# Changing a nanobody against a bacterial bAvd-like protein

The starting design is a 121-residue nanobody (VHH) that lies against a helical surface of a bacterial bAvd-like domain-containing protein. Every structure and binding effect described here comes from computation rather than from a laboratory test.

Starting design: QVQLVESGGGSVQAGGSLRLSCAASGVTFNIFSMGWFRQAPGKQREFVAAIKGRNGKTYYADSVKGRFTITRDNAKNTMYLQMDSLKPEDTAVYYCNAQAFGDPGRLRSYWGQGTQVTVSS

Target: MNIKSSPKLSQIAIKIMSAYTYWSDLTRFIPKMRRYSLGIKIDTSFSDLIELISIAQFSTGERRVDALGRAITKNDVLKFLLYSLQELGGMEMKKFLDLSEKLEEIGQMLYGWKNQAQKQTAQMIK

Predicted starting complex, target first:
């Protein structure tokens, strides 16, 4: 598969992998009671986000817009799951704040890409 | 929507003290934490301190423990950072941060514009 995608895909994918790598390095420090429940859900949410970006890359029109919308939702849910983990004592405050900011930036990029995809889709329908 | 305004920055000699303030306005009842980050030229922004809105629990970077104290005045929606025993390596732009639930329950990060702290030897 040749991914001669826009620069936006490469930038978003890099940011997502940076956040996921940061998370992955923390998992061994999560208490076992949280690691195999909330921790797994957070990890799955990161991989789902990567999957949605891949779908957006290979799609156009309404399908791309839909995949980006789902990615934005997943990103927001991910921030909330990390907040919940921190509240339950499973994550250090510094680490939560670092991850939350990484996901905030990703969310802004996803929103911008969705808006651009919506404009392109409207132009195609004309 | 949360707006943050920092104040209290300035220049001091090593060993001196400064007190930073961060006033929060807008929809502030949903703020669950406030904190300070700093960024020196050419370096990445780093965590300094945070305080939870609900229980007042405080958190500090290792580099500032014992020297900096974060407090909150709930009536004024204002957070303070007392910085004592300042060192030249504390020189940076200090940013106020708030983590709050937005509508409809999305978690949002809000930042002030920053205030300069300069510590000369």

Numbering runs sequentially along each chain and follows no antibody scheme.

The binder's framework residues F37 and F47 cover target L97, while A50, K52 and Y59 of CDR2 gather around target M93. F32 of CDR1 and F101 and L107 of CDR3 meet the target's aromatic F80, Y83 and F96. Salt bridges join binder K52, R106 and R108 to target E87, D76 and E104, respectively.

## S33A and S109R

Do S33A and S109R together leave predicted binding better or worse than the starting baseline? Far worse, so neither is kept.

Binder S33 grazes target M93 and L97, while binder S109 hydrogen-bonds to target E101 and rests against E104. The variant cannot be placed reliably on the target, so its contacts are unknown and neither change can be singled out.

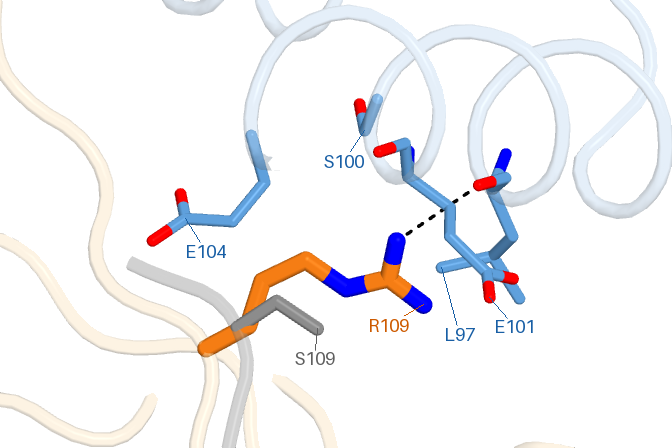
S109R is shown near target L97, S100, E101 and E104, with the old side chain gray, the new one orange and target residues blue. Throughout, dashed lines are the polar contacts of just the one model drawn; the text counts only contacts that most of the models share.

## R54Y

Does R54Y improve modelled binding, or is it a liability? It is a liability, and the baseline stands.

In CDR2, R54 has no lasting contact with the target. Tyrosine lies against target E87 and hydrogen-bonds to it, but binder F101 loses target Y83. That lost aromatic packing may outweigh the new bond.

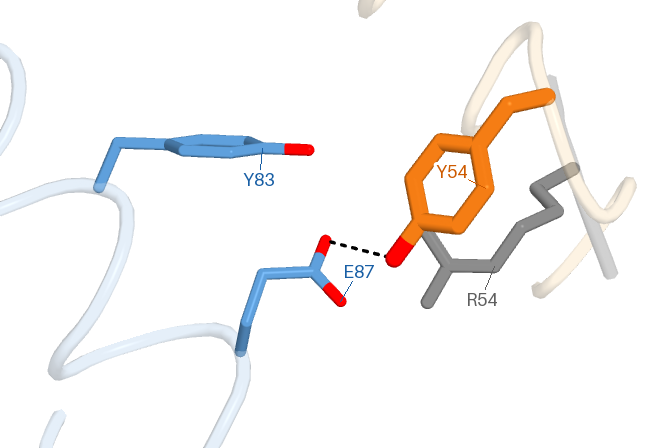
R54Y is shown with target Y83 and E87.

## F32R

Is F32R worth synthesizing for tighter binding? Probably not on this baseline: predicted binding looks unchanged, and F32 stays.

Binder F32 touches target Y83 and F96. Arginine keeps Y83 and adds a hydrogen bond to it, but gives up F96, while binder L107 loses its packing against target K79. The gain and losses may cancel.

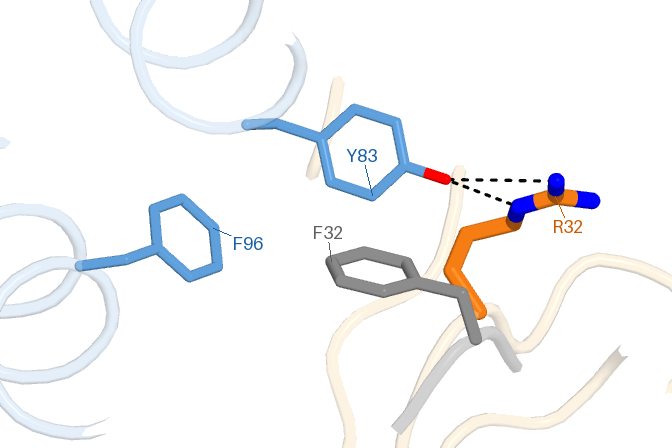
F32R is shown with target Y83 and F96.

## F32Y and F101Y

Would F32Y with F101Y be a step backward? Yes, computed binding worsens, and both are dropped.

Each change adds a hydroxyl to a ring. Binder residue 32 trades target F96 for F80 while keeping Y83, and binder residue 101 keeps F80 but loses Y83. Binder F47 gains target M93, and binder L107 loses F96. The hydroxyls may unsettle the aromatic cluster, though their effects cannot be separated.

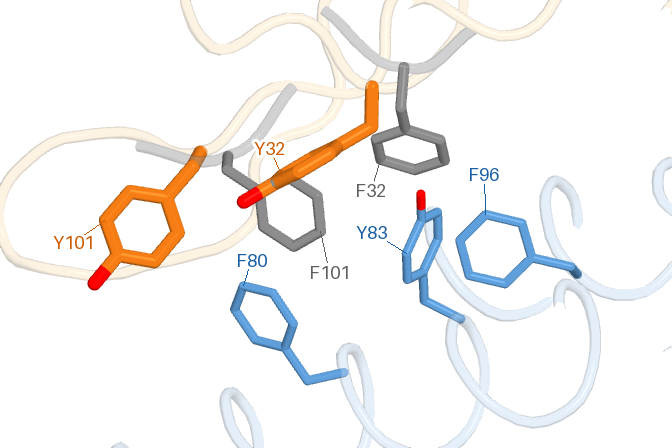
F32Y and F101Y are shown with target F80, Y83 and F96.

## Q99I

How does Q99I alter expected binding? It erodes it, so Q99 remains.

This CDR3 glutamine touches target L97 and hydrogen-bonds to S100. Isoleucine reaches both F96 and L97 but cannot form that bond. Binder R108 gains packing against target E104, yet binder F32 and L107 lose target F96, and binder F101 loses Y83. A side chain branched so near the backbone may disturb its neighbors.

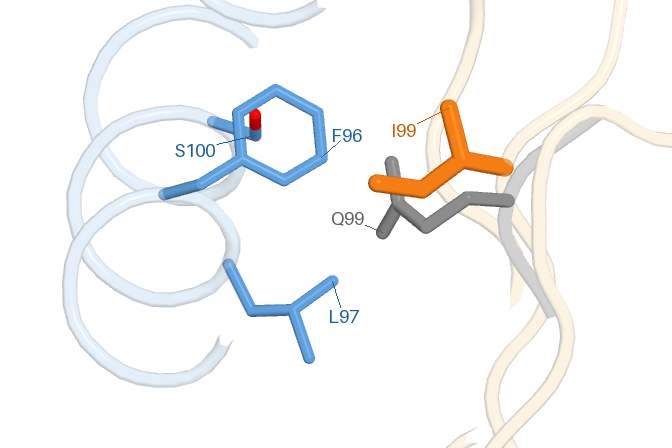
Q99I is shown with target F96, L97 and S100.

## S33I

Is the predicted effect of S33I on affinity positive, negative or null? Positive, and this variant becomes the baseline.

The small CDR1 serine only brushes target M93 and L97, whereas isoleucine settles against M93 and F96. Binder F32 and L107 lose contact with F96, but filling this hydrophobic space with a nonpolar side chain seems to more than compensate.

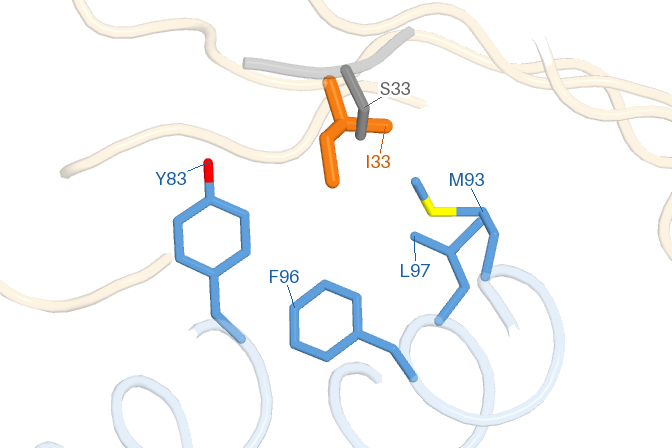
S33I is shown with target Y83, M93, F96 and L97.

## K52Y and R54N

With K52Y and R54N, is modelled binding better or worse than the baseline? Much worse, and the pair is discarded.

Binder K52 forms a salt bridge with target E87, hydrogen-bonds to Q86 and touches M93. Tyrosine keeps M93 and hydrogen-bonds to E87, but the charge pairing and the Q86 bond disappear. Binder residue 54 has no stable contact before or after. Losing the lysine is therefore the likelier cause, although this variant does not isolate it.

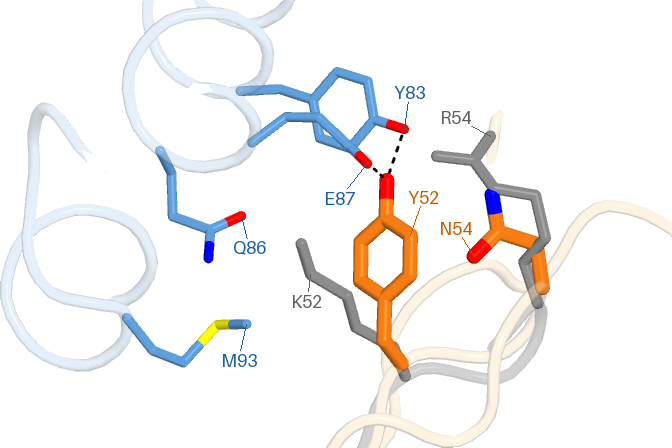
K52Y and R54N are shown with target Y83, Q86, E87 and M93.

## R54I

Is R54I a help to predicted binding or a liability? Neither; it is about neutral, and R54 stays.

Neither arginine nor isoleucine engages the target consistently here, which may explain why removing a charge matters so little.

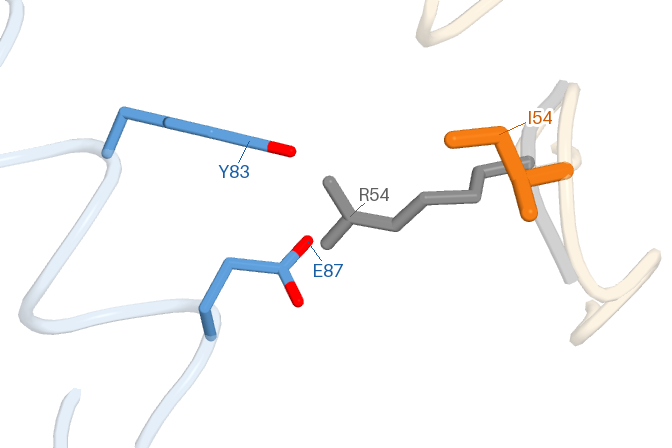
R54I is shown with target Y83 and E87.

## A50V

If the goal is tighter binding, is A50V worth making? Probably not; computed binding is about the same, so it is set aside.

Both side chains touch target M93. With valine, binder R45 gains a salt bridge to target E101, but binder I33, K52 and Q99 lose target F96, M93 and L97, respectively. The extra bulk appears to rearrange contacts without a net gain.

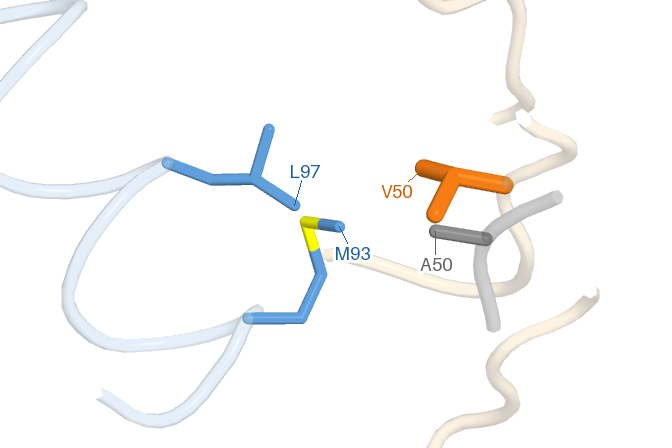
A50V is shown with target M93 and L97.

## F32R alongside I33

Would F32R be a step backward now that the binder carries I33? No, it is a predicted step forward and joins the baseline.

Here binder F32 touches only target Y83. Arginine preserves that contact and adds a hydrogen bond, although binder L107 loses packing against target K79 and F80. With I33 already covering target F96, replacing the phenylalanine plausibly costs less than it does in the starting design.

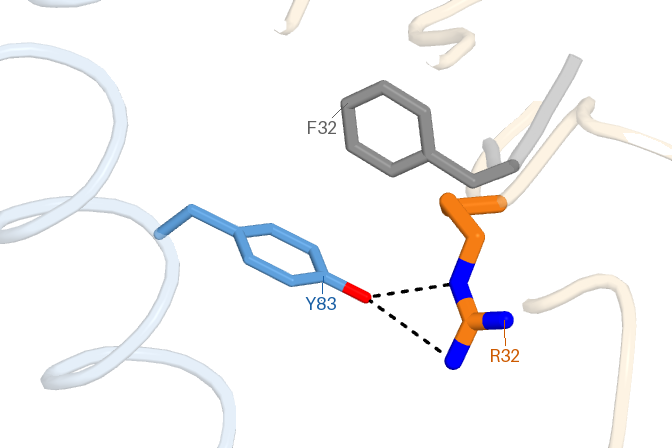
F32R is shown with target Y83.

## N97F

What does N97F do to expected binding? It leaves it much as it is, and N97 stays.

Binder N97 skims target L97, and phenylalanine makes fuller contact. However, binder Q99 loses that same leucine, and binder S109 loses its backbone hydrogen bond to target E104, suggesting an even trade.

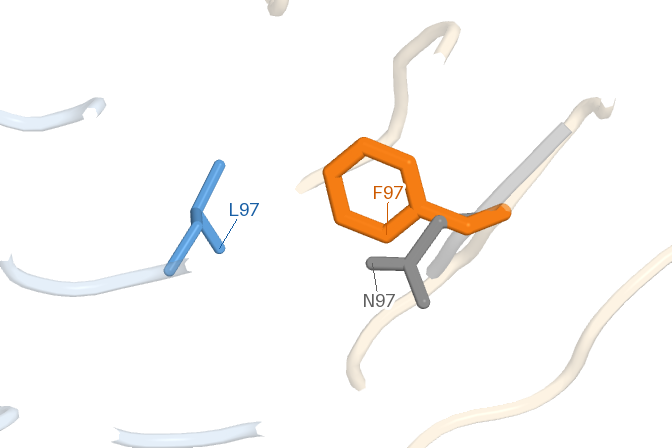
Binder N97F is shown with target L97.

## G102L and G105F

Is the joint effect of G102L and G105F on modelled affinity positive, negative or null? Positive, so both CDR3 changes carry forward.

Binder G105 scarcely reaches target F80, while phenylalanine lies against it. Binder residue 102 has no persistent contact in either form. Binder R108 shifts its salt bridge from target E104 to D76, binder R106 loses its own bridge to D76, and binder R32 loses its hydrogen bond to target Y83. The new aromatic contact is a plausible source of the gain, but replacing two glycines may also stiffen the loop, and neither change is tested alone.

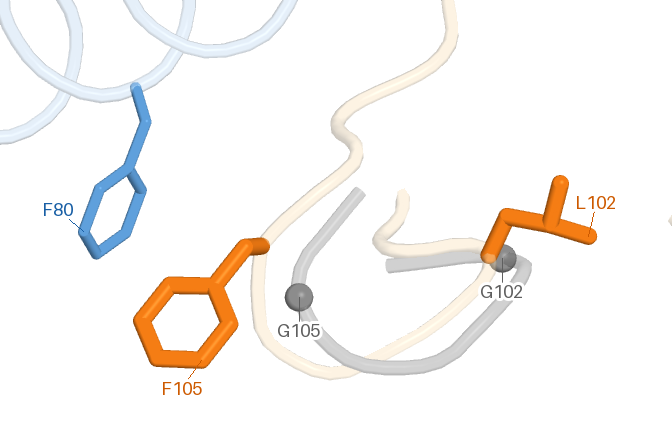
G105F and G102L are shown with target F80.

## S109K

Does S109K make predicted binding better or worse? Far worse, and S109 is retained.

Serine hydrogen-bonds to target E101 and makes a backbone hydrogen bond to E104. Lysine instead forms a salt bridge with E101, touches both glutamates and hydrogen-bonds to the backbone of target L97. These contacts look favorable and do not explain so large a drop. The site may need a small side chain, which would also fit the variant containing S109R.

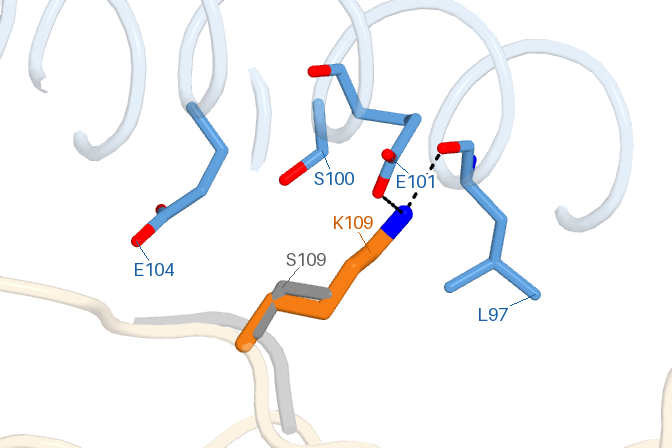
S109K is shown with target L97, S100, E101 and E104.

## R32F

Does the reversal R32F improve computed binding, or is it a liability? It is a liability, so the baseline keeps R32.

Both side chains rest against target Y83, but with phenylalanine, binder L107 loses that tyrosine. Arginine has no hydrogen bond to Y83 in this baseline, so its advantage may lie partly in how neighboring residues settle.

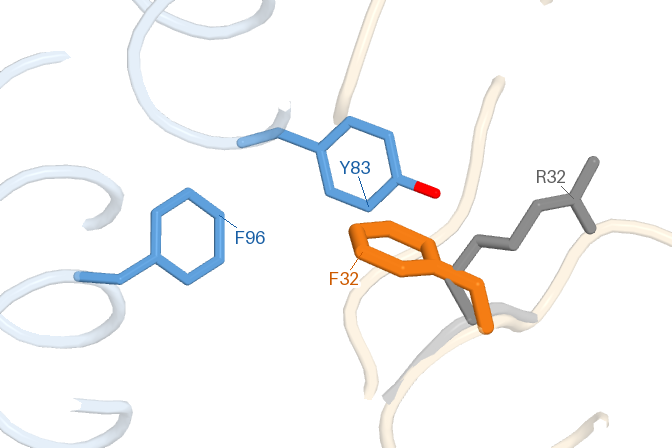
R32F is shown with target Y83 and F96.

## I33K and S109H

Is a variant with I33K and S109H worth synthesizing? No, it is expected to bind far worse and is not kept.

Binder I33 contacts target Y83, M93 and F96, and binder S109 bonds to target E101 and E104. No dependable binding arrangement emerges for the variant. A charge in the hydrophobic patch, a bulky ring replacing serine, or both could be responsible.

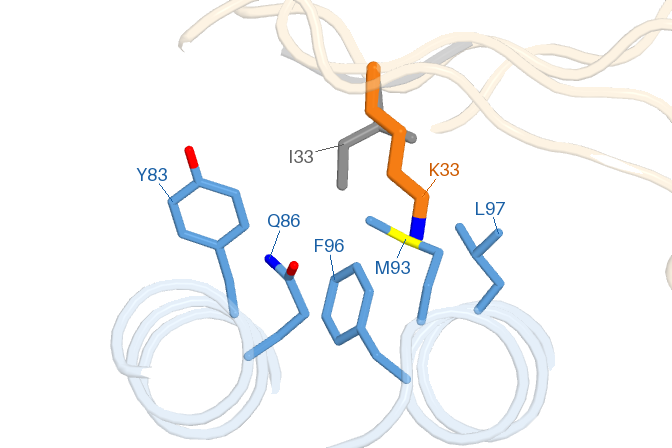
I33K is shown with target Y83, Q86, M93, F96 and L97, with the variant overlaid on the baseline's pose.

## Q99L

Would Q99L set the binder back? No, the prediction is more like standing still, and Q99 remains.

Leucine keeps target L97, adds F96 and gives up the hydrogen bond to S100. Binder I33 loses target Y83, and binder A50 loses target M93. Since leucine is tolerated, the lost bond alone probably does not explain Q99I; side-chain shape or the different baseline may matter.

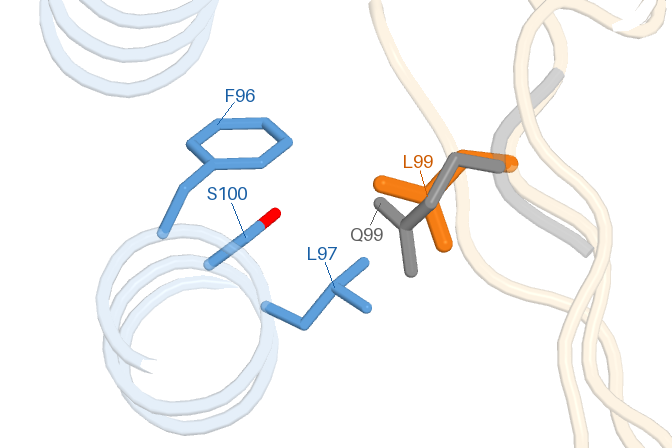
Q99L is shown with target F96, L97 and S100.

## The resulting design

The best design carries F32R, S33I, G102L and G105F, and is predicted to bind far better than the start, with a confidently modelled interface.

Final sequence: QVQLVESGGGSVQAGGSLRLSCAASGVTFNIRIMGWFRQAPGKQREFVAAIKGRNGKTYYADSVKGRFTITRDNAKNTMYLQMDSLKPEDTAVYYCNAQAFLDPFRLRSYWGQGTQVTVSS

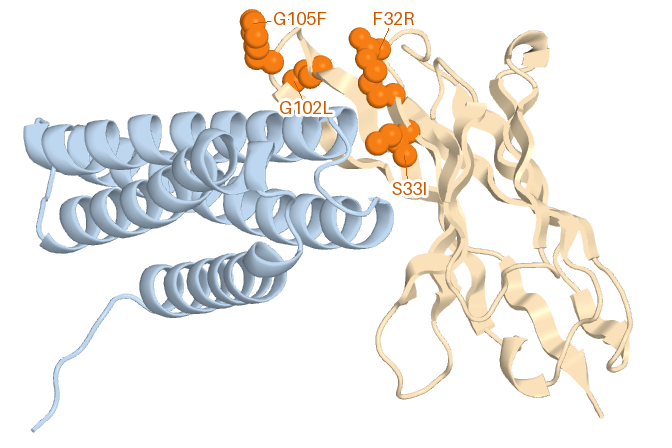
The whole final complex is shown with the target pale blue, the binder pale orange and the changed side chains as orange spheres.

## What this target wants

The predictions favor nonpolar coverage of target F80, Y83, M93, F96 and L97. On the binder, that means isoleucine at 33, supported by F37, F47, A50, Y59, F101 and L107, with F105 and L102 favored as a pair. Once I33 is present, arginine is preferred to phenylalanine at 32.

Around this patch, the favored design keeps a positive K52 facing target Q86 and E87, and a small, polar S109 beside target E101 and E104. Every variant with a larger residue at 109 is predicted to bind far worse. The predictions also discourage Y54, I99 and paired tyrosines at 32 and 101 in the binder, while Y52 and alanine or lysine at 33 are suspect, though seen only alongside other changes. Extra hydrophobic surface alone is not enough: binder V50, I54, F97 and L99 bring no expected gain.